Researcher: Here are the two chains, starting with the target, an XRE-family transcriptional regulator from unclassified Gammaproteobacteria, possibly only one domain of it.
Target: MVNKQSFSYVLKQQRSKVGLSQEKLAEKASLSVRYISLLECDRQQPSLTTFIKIARALETSPSELIDLIK
Starting binder, an 89-residue minibinder: SVSEEEFNRQIKDFAVLMARLTIARARLDLKMGDKVSKREIEDAIQDVEEHMGSLEYLAKNAKGLTEEDRKEIERLYNILKSLLEKLKQ

Structure prediction before any mutation:
């Protein structure tokens, strides 16, 4: 069985990889810090618009980011 | 890089997964009733509304979706709409 990871886990890992705090990621993605926090604690799931904004802020292609979740 | 149609399929699969998780959460919130805070219910409403928008966008704009994909998207959208009405009560 392929190791499947939640978006919350992948987001936390990718954000740490590029050295961004939640506040800095939120600023780059034009999202609130609270919303980033909710996503990282698995309380909400990203909409398509949010997902694209986050991928761009992490400087990761959306396709590559999706592949990490699967 | 991936083709536009391949990317649209990846995005569809992602959006469907996120919608299914959102549905599961909203159902739990409704089942828990008064044990869930008003703020958490408001967050759930916003979350459901955003995912309805994502599914609607895909149905209207994404290329390369099969008829089966479109039926699944419509089904999920209608479930979210029903949950939204219950959350707002």
């Amino acid at each position: 069985m392929v190791n499947k990871q939640s978006f919350s886990y992948v987001l936390k890992q990718q954000r740490s990889k590029v050295g961004l705090s939640q506040e800095k990621l939120a600023e780059k993605a034009s999202l609130s810090v609270r919303y980033i926090s909710l996503l990282e604690c698995d309380r909400q799931q990203p909409s398509l618009t949010t997902f694209i904004k986050i991928a761009r802020a992490l400087e990761t292609s959306p396709s590559e980011l999706i592949d990490l979740i699967k | 890089s991936v083709s536009e149609e391949e990317f649209n399929r990846q995005i569809k699969d992602f959006a469907v997964l996120m919608a299914r998780l959102t549905i599961a959460r909203a159902r739990l919130d409704l089942k828990m009733g008064d044990k869930v805070s008003k703020r958490e219910i408001e967050d759930a409403i916003q979350d459901v509304e955003e995912h309805m928008g994502s599914l609607e966008y895909l149905a209207k704009n994404a290329k390369g979706l099969t008829e089966e994909d479109r039926k699944e998207i419509e089904r999920l959208y209608n479930i979210l709409k029903s949950l939204l009405e219950k959350l707002k009560q």
What does the binding site look like?

Modeller: The target offers a greasy patch, with F7, L48, F51, P62, I66 and I69, beside a polar loop running from D42 to S47. R34 adds positive charge at one edge. The binder lays two helices across this: helix 1 mostly covers the greasy patch, while helix 2 follows the loop and reaches R34. Every structure and outcome here is computed by a prediction model; none has been tested in the laboratory.

Researcher: The first step is H51V, in the middle of helix 2. What is H51 doing?

Modeller: Binder H51 H-bonds to the backbone of target Q45 and rests against that residue. The change brings a large predicted loss, so the start remains the running best. The model no longer places the binder with confidence, so V51's contacts can't be read. Valine's side chain can't form an H-bond, which may be the problem.

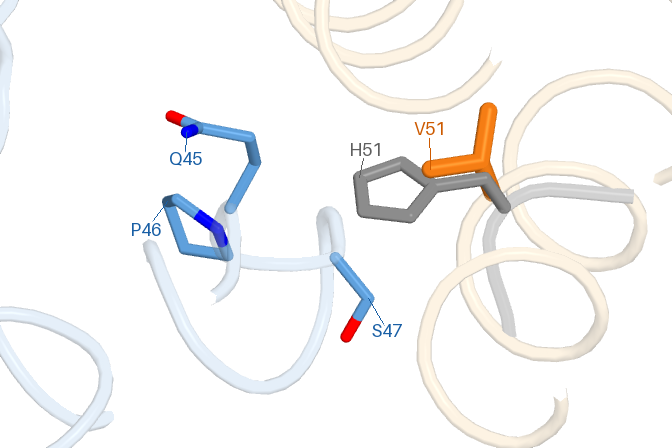
H51V, with the old side chain gray, the new one orange and target Q45, P46 and S47 blue, laid onto the earlier design's pose. The close-ups each come from a single predicted structure, whose polar contacts are dashed; the text goes by what most predictions agree on, which may be fewer bonds.

Researcher: Next is F14I on helix 1, swapping an aromatic ring for a smaller greasy side chain.

Modeller: Binder F14 sits deep in the greasy patch, touching target F7, P46, F51, I66 and I69. Replacing it gives another large predicted loss, and the running best is unchanged. Again no reliable placement emerges. Isoleucine is still greasy, so the likely shortfall is its size or the missing ring.

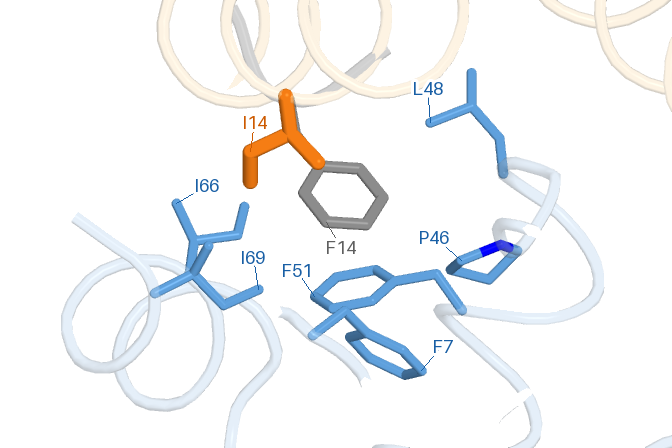
F14I laid onto the earlier design's pose, with target F7, P46, L48, F51, I66 and I69.

Researcher: Back to position 51 with H51S. Serine is polar, so could it stand in for the histidine that bonds to Q45's backbone?

Modeller: It doesn't in the model: the predicted loss is large, and H51 stays. The pose is too uncertain to show what S51 touches. Serine can H-bond, but it is much shorter than histidine and may not reach.

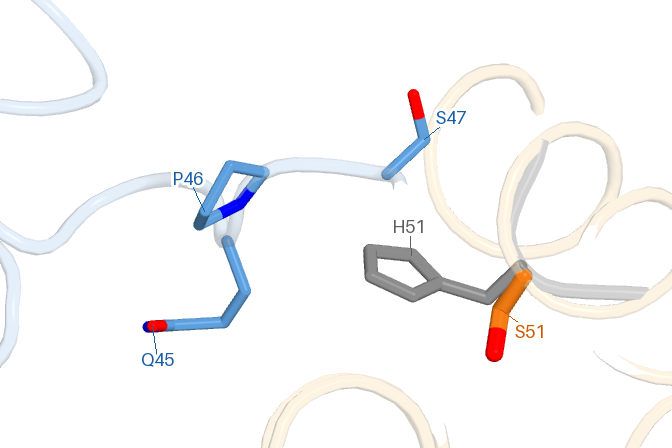
H51S laid onto the earlier design's pose, beside target Q45, P46 and S47.

Researcher: The next step pairs M18T on helix 1 with S54L on helix 2. What do the old residues contribute?

Modeller: Binder M18 covers target Q45 and P46, while S54 touches L48 and H-bonds to its backbone. Together the changes cause a large predicted loss, and neither is kept. The complex isn't confidently placed. Threonine offers less greasy surface and leucine can't replace the H-bond, but the step can't say which matters more.

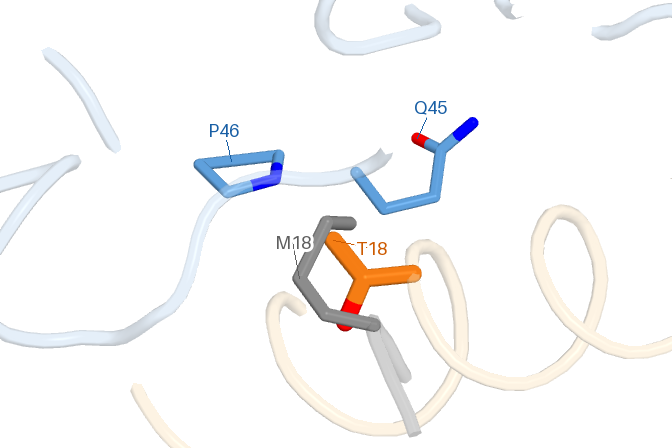
M18T, with target Q45 and P46.

Researcher: Now R39E on helix 2, which reverses a charge.

Modeller: Binder R39 lies against target R34, positive beside positive. The change gives a predicted gain, so R39E joins the running best. E39 now forms a salt bridge with R34, which binder D43 also engages. Swapping repulsion for attraction is the likely reason.

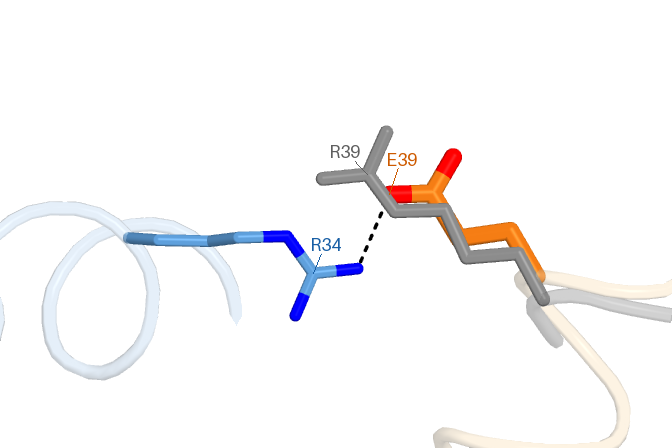
R39E, with target R34.

Researcher: From that new running best, L21H on helix 1. What does L21 hold?

Modeller: Only target Q45, by simple contact. The prediction barely moves, so the change isn't carried forward. H21 still touches Q45. Elsewhere, M18 reaches target F7 and D47 H-bonds to the backbone of Q45, yet these additions bring no overall benefit. Since Q45 is itself polar, either kind of side chain may be acceptable beside it.

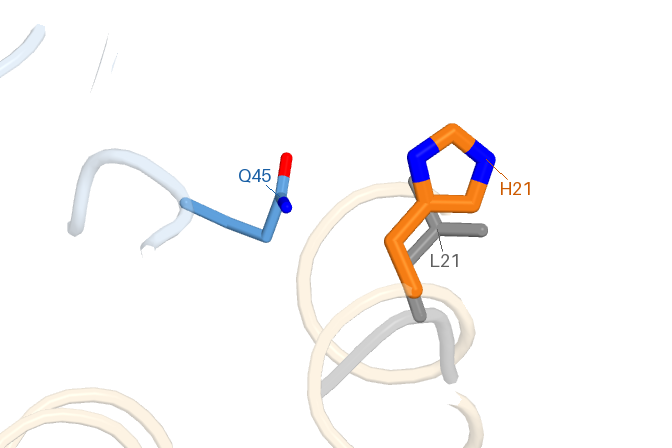
L21H, with target Q45.

Researcher: Then a pair on helix 1, Q10K with R25W.

Modeller: Binder Q10 H-bonds to target S63 and D67 and lies against S63 and I66. R25 sits near R43, another pairing of like charges. The pair comes out level with the running best, which stays as it was. K10 keeps the S63 bond and forms a salt bridge with D67; W25 lies over R43 and H-bonds to the backbone of D42. Both new residues find plausible partners, but the contacts don't explain why that adds nothing.

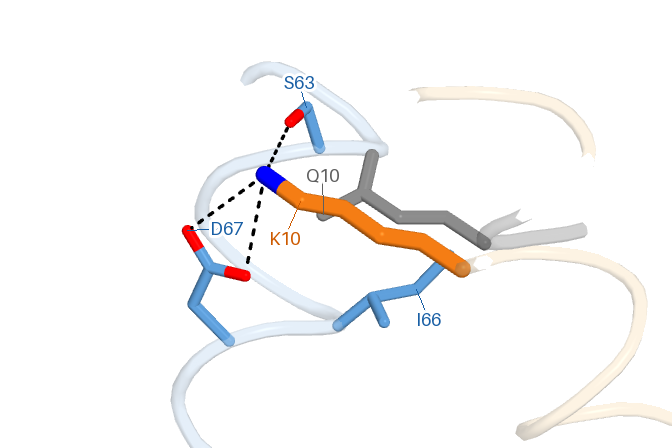
Q10K, with target S63, I66 and D67.

Researcher: Position 51 again, this time H51K. Lysine is long and polar, unlike the two earlier replacements.

Modeller: The histidine still has its bond to Q45's backbone at this point. Losing it for lysine brings a large predicted loss, and H51 remains. The model can't settle on a pose. Length and an H-bonding group are evidently not enough in this background, and there are no dependable contacts to say why.

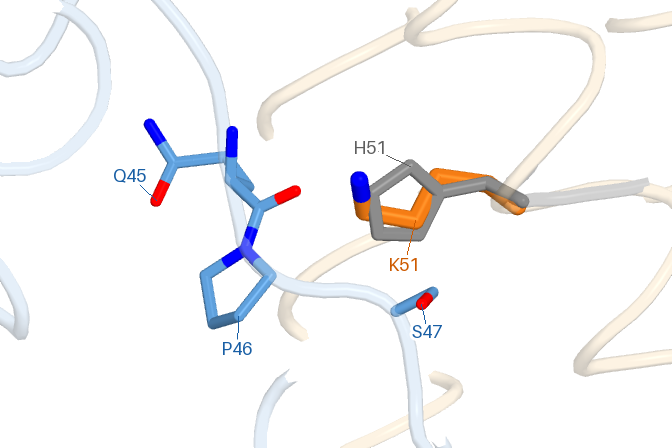
H51K laid onto the earlier design's pose, with target Q45, P46 and S47.

Researcher: Another pair at positions 10 and 25: Q10V with R25L, both greasy.

Modeller: Q10 has its H-bonds to S63 and D67 to lose; R25 has only its awkward position near R43. The result is a large predicted loss, so both originals stay. The placement is unreliable. Valine can't make Q10's H-bonds, a plausible cause, but the two changes aren't separated.

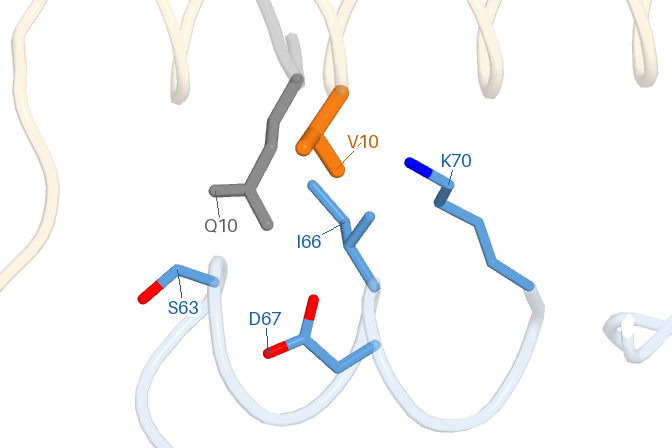
Q10V, with target S63, I66, D67 and K70.

Researcher: F7S, near the start of helix 1. This is the binder's F7, not the target's?

Modeller: Yes, the binder's, which covers target P62 and S63. The change is a large predicted loss and is dropped. No trustworthy pose remains. Serine is small and polar, so it probably gives up most of the greasy cover over P62.

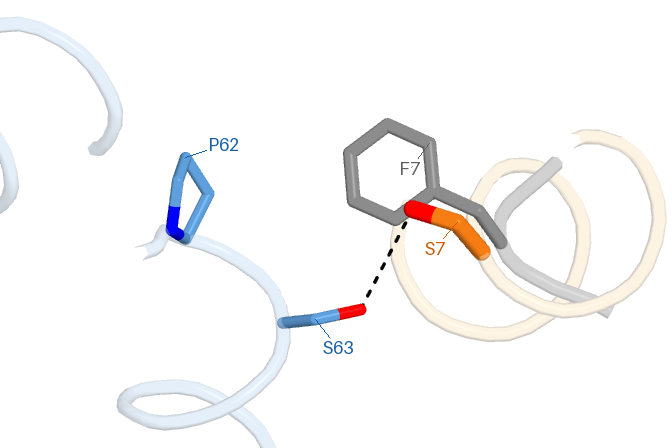
F7S on the binder, with target P62 and S63.

Researcher: Binder F14 once more, now F14M. Methionine is longer and more flexible than isoleucine.

Modeller: In the running best, F14 touches target P46, L48, F51, I66 and I69. Methionine also produces a large predicted loss, and F14 stays. The binder isn't confidently docked. Two greasy replacements have now failed in the model, which suggests that the aromatic ring itself matters here.

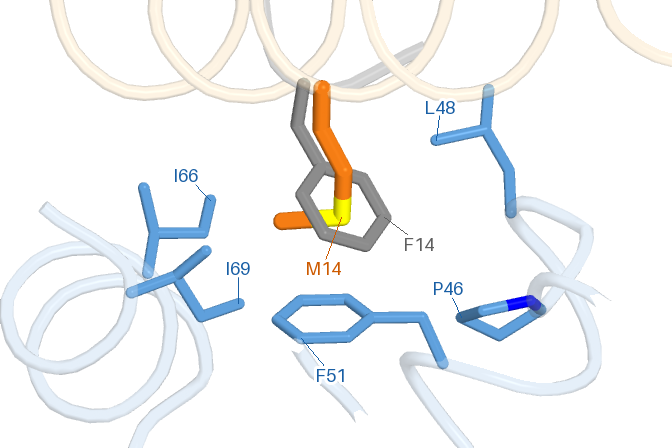
F14M laid onto the earlier design's pose, with target P46, L48, F51, I66 and I69.

Researcher: L21V next, a trim at the position touching Q45.

Modeller: It is a neutral step by prediction, and L21 is retained. V21 keeps the contact with Q45. D47 gains an H-bond to Q45's backbone, while S54 no longer rests against L48. With the main contact preserved, the smaller side chain seems to cost little.

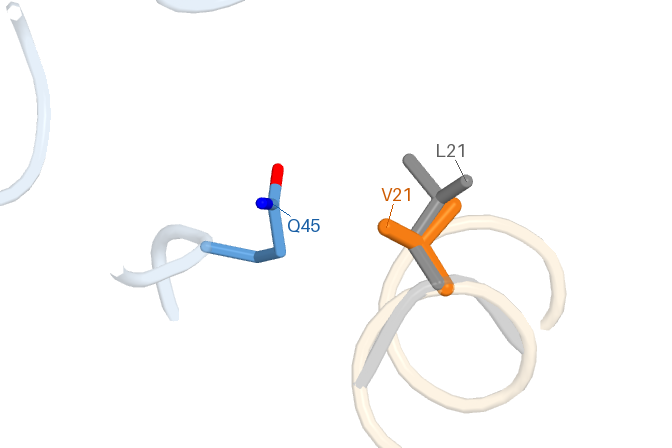
L21V, with target Q45.

Researcher: S54D, on helix 2. The serine H-bonds to L48's backbone, so does an acid fit?

Modeller: This brings a large predicted gain, and S54D joins R39E in the running best. D54 keeps both the H-bond and the contact with L48, and adds a contact with S47. D47 also H-bonds to the backbone of Q45. Aspartate is slightly larger than serine and still accepts H-bonds, so it may simply do the same job with more contact.

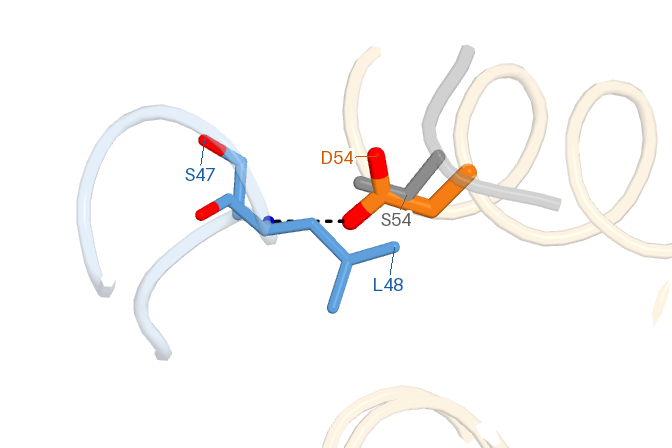
S54D, with target S47 and L48.

Researcher: M18E puts a charge where M18 covers Q45 and P46.

Modeller: The predicted loss is large, and M18 stays. E18 still touches both residues, so contact alone doesn't secure the position. H51 also shifts its H-bond from the backbone of Q45 to that of P46. A charged group is probably a poor replacement for a greasy one against P46.

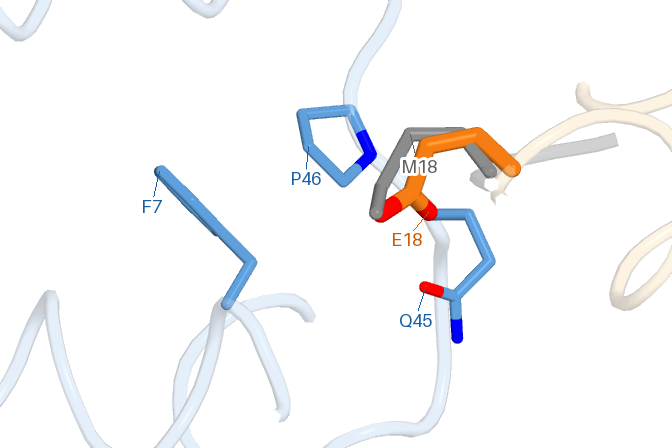
M18E, with target F7, Q45 and P46.

Researcher: Now R25Y with D47W, one change on each helix.

Modeller: R25 sits near target R43. D47 touches Q44 and H-bonds to the backbone of Q45. The pair gives a large predicted loss and is not kept. Y25 H-bonds to the backbone of D42, and W47 spreads over L38, R43 and Q44 with an H-bond to Q44. Yet the D47 bond to Q45 disappears, as does the one from D43's backbone to Q44. Tryptophan's bulk may disturb the neighbouring contacts, though the step doesn't isolate it.

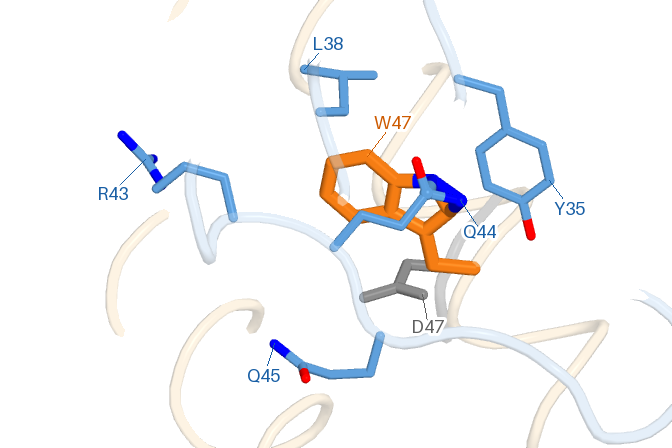
D47W, with target Y35, L38, R43, Q44 and Q45.

Researcher: L21K with H51K. Position 21 has been tolerant, but lysine at 51 has already been tried.

Modeller: Yes, before S54D was in place. L21 touches Q45, and H51 touches it and bonds to its backbone. Here the pair gives a predicted gain, and both lysines enter the running best. K51 reproduces the histidine's contacts. K21 keeps Q45 and H-bonds to the backbone of K70, while L17 now touches K70 and Q10 H-bonds to S63's backbone. The extra polar reach of K21 may help, but K21 and the newer D54 are both absent from the earlier lysine test, so neither can be credited with the reversal.

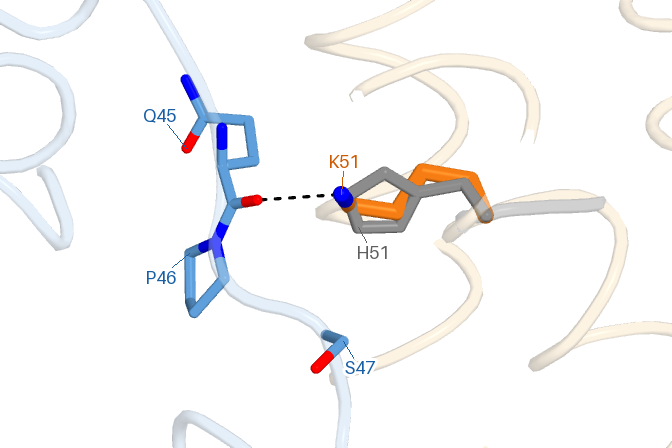
H51K, with target Q45, P46 and S47.

Researcher: So which design finishes as the overall best?

Modeller: The one carrying R39E, S54D, L21K and H51K, with a large predicted gain over the start and a confidently modelled interface.
Final binder: SVSEEEFNRQIKDFAVLMARKTIARARLDLKMGDKVSKEEIEDAIQDVEEKMGDLEYLAKNAKGLTEEDRKEIERLYNILKSLLEKLKQ

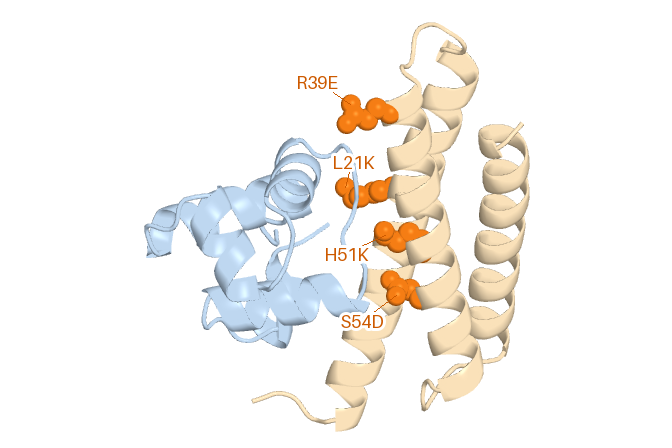
The whole final complex, with the target pale blue, the binder pale orange and the side chains that differ from the start as orange spheres.

Researcher: What does this target want from a binder?

Modeller: On helix 1, the predictions favor greasy side chains over the patch. Position 14 should stay phenylalanine, since isoleucine and methionine both fail there. Position 7 also favors phenylalanine over serine, the only alternative tried. Position 18 should avoid glutamate; threonine is doubtful, because it was tested only alongside S54L. Position 10 seems to want a polar side chain that can bond near S63, though its evidence comes from pairs.

On helix 2, acids suit positions 39 and 54: one meets R34, the other holds L48's backbone. D43 adds to the grip on R34 but was never varied. D47 looks worth keeping, with the caution that its replacement came with R25Y.

Position 51 needs the most care. Valine, serine and lysine each fail there alone, yet lysine works alongside K21 once D54 is present. Position 21 is forgiving, and lysine there appears in the best design. The broad advice is to keep the aromatic cover, place acids near R34, preserve H-bonds to the loop, and retest a failed change when its surroundings differ.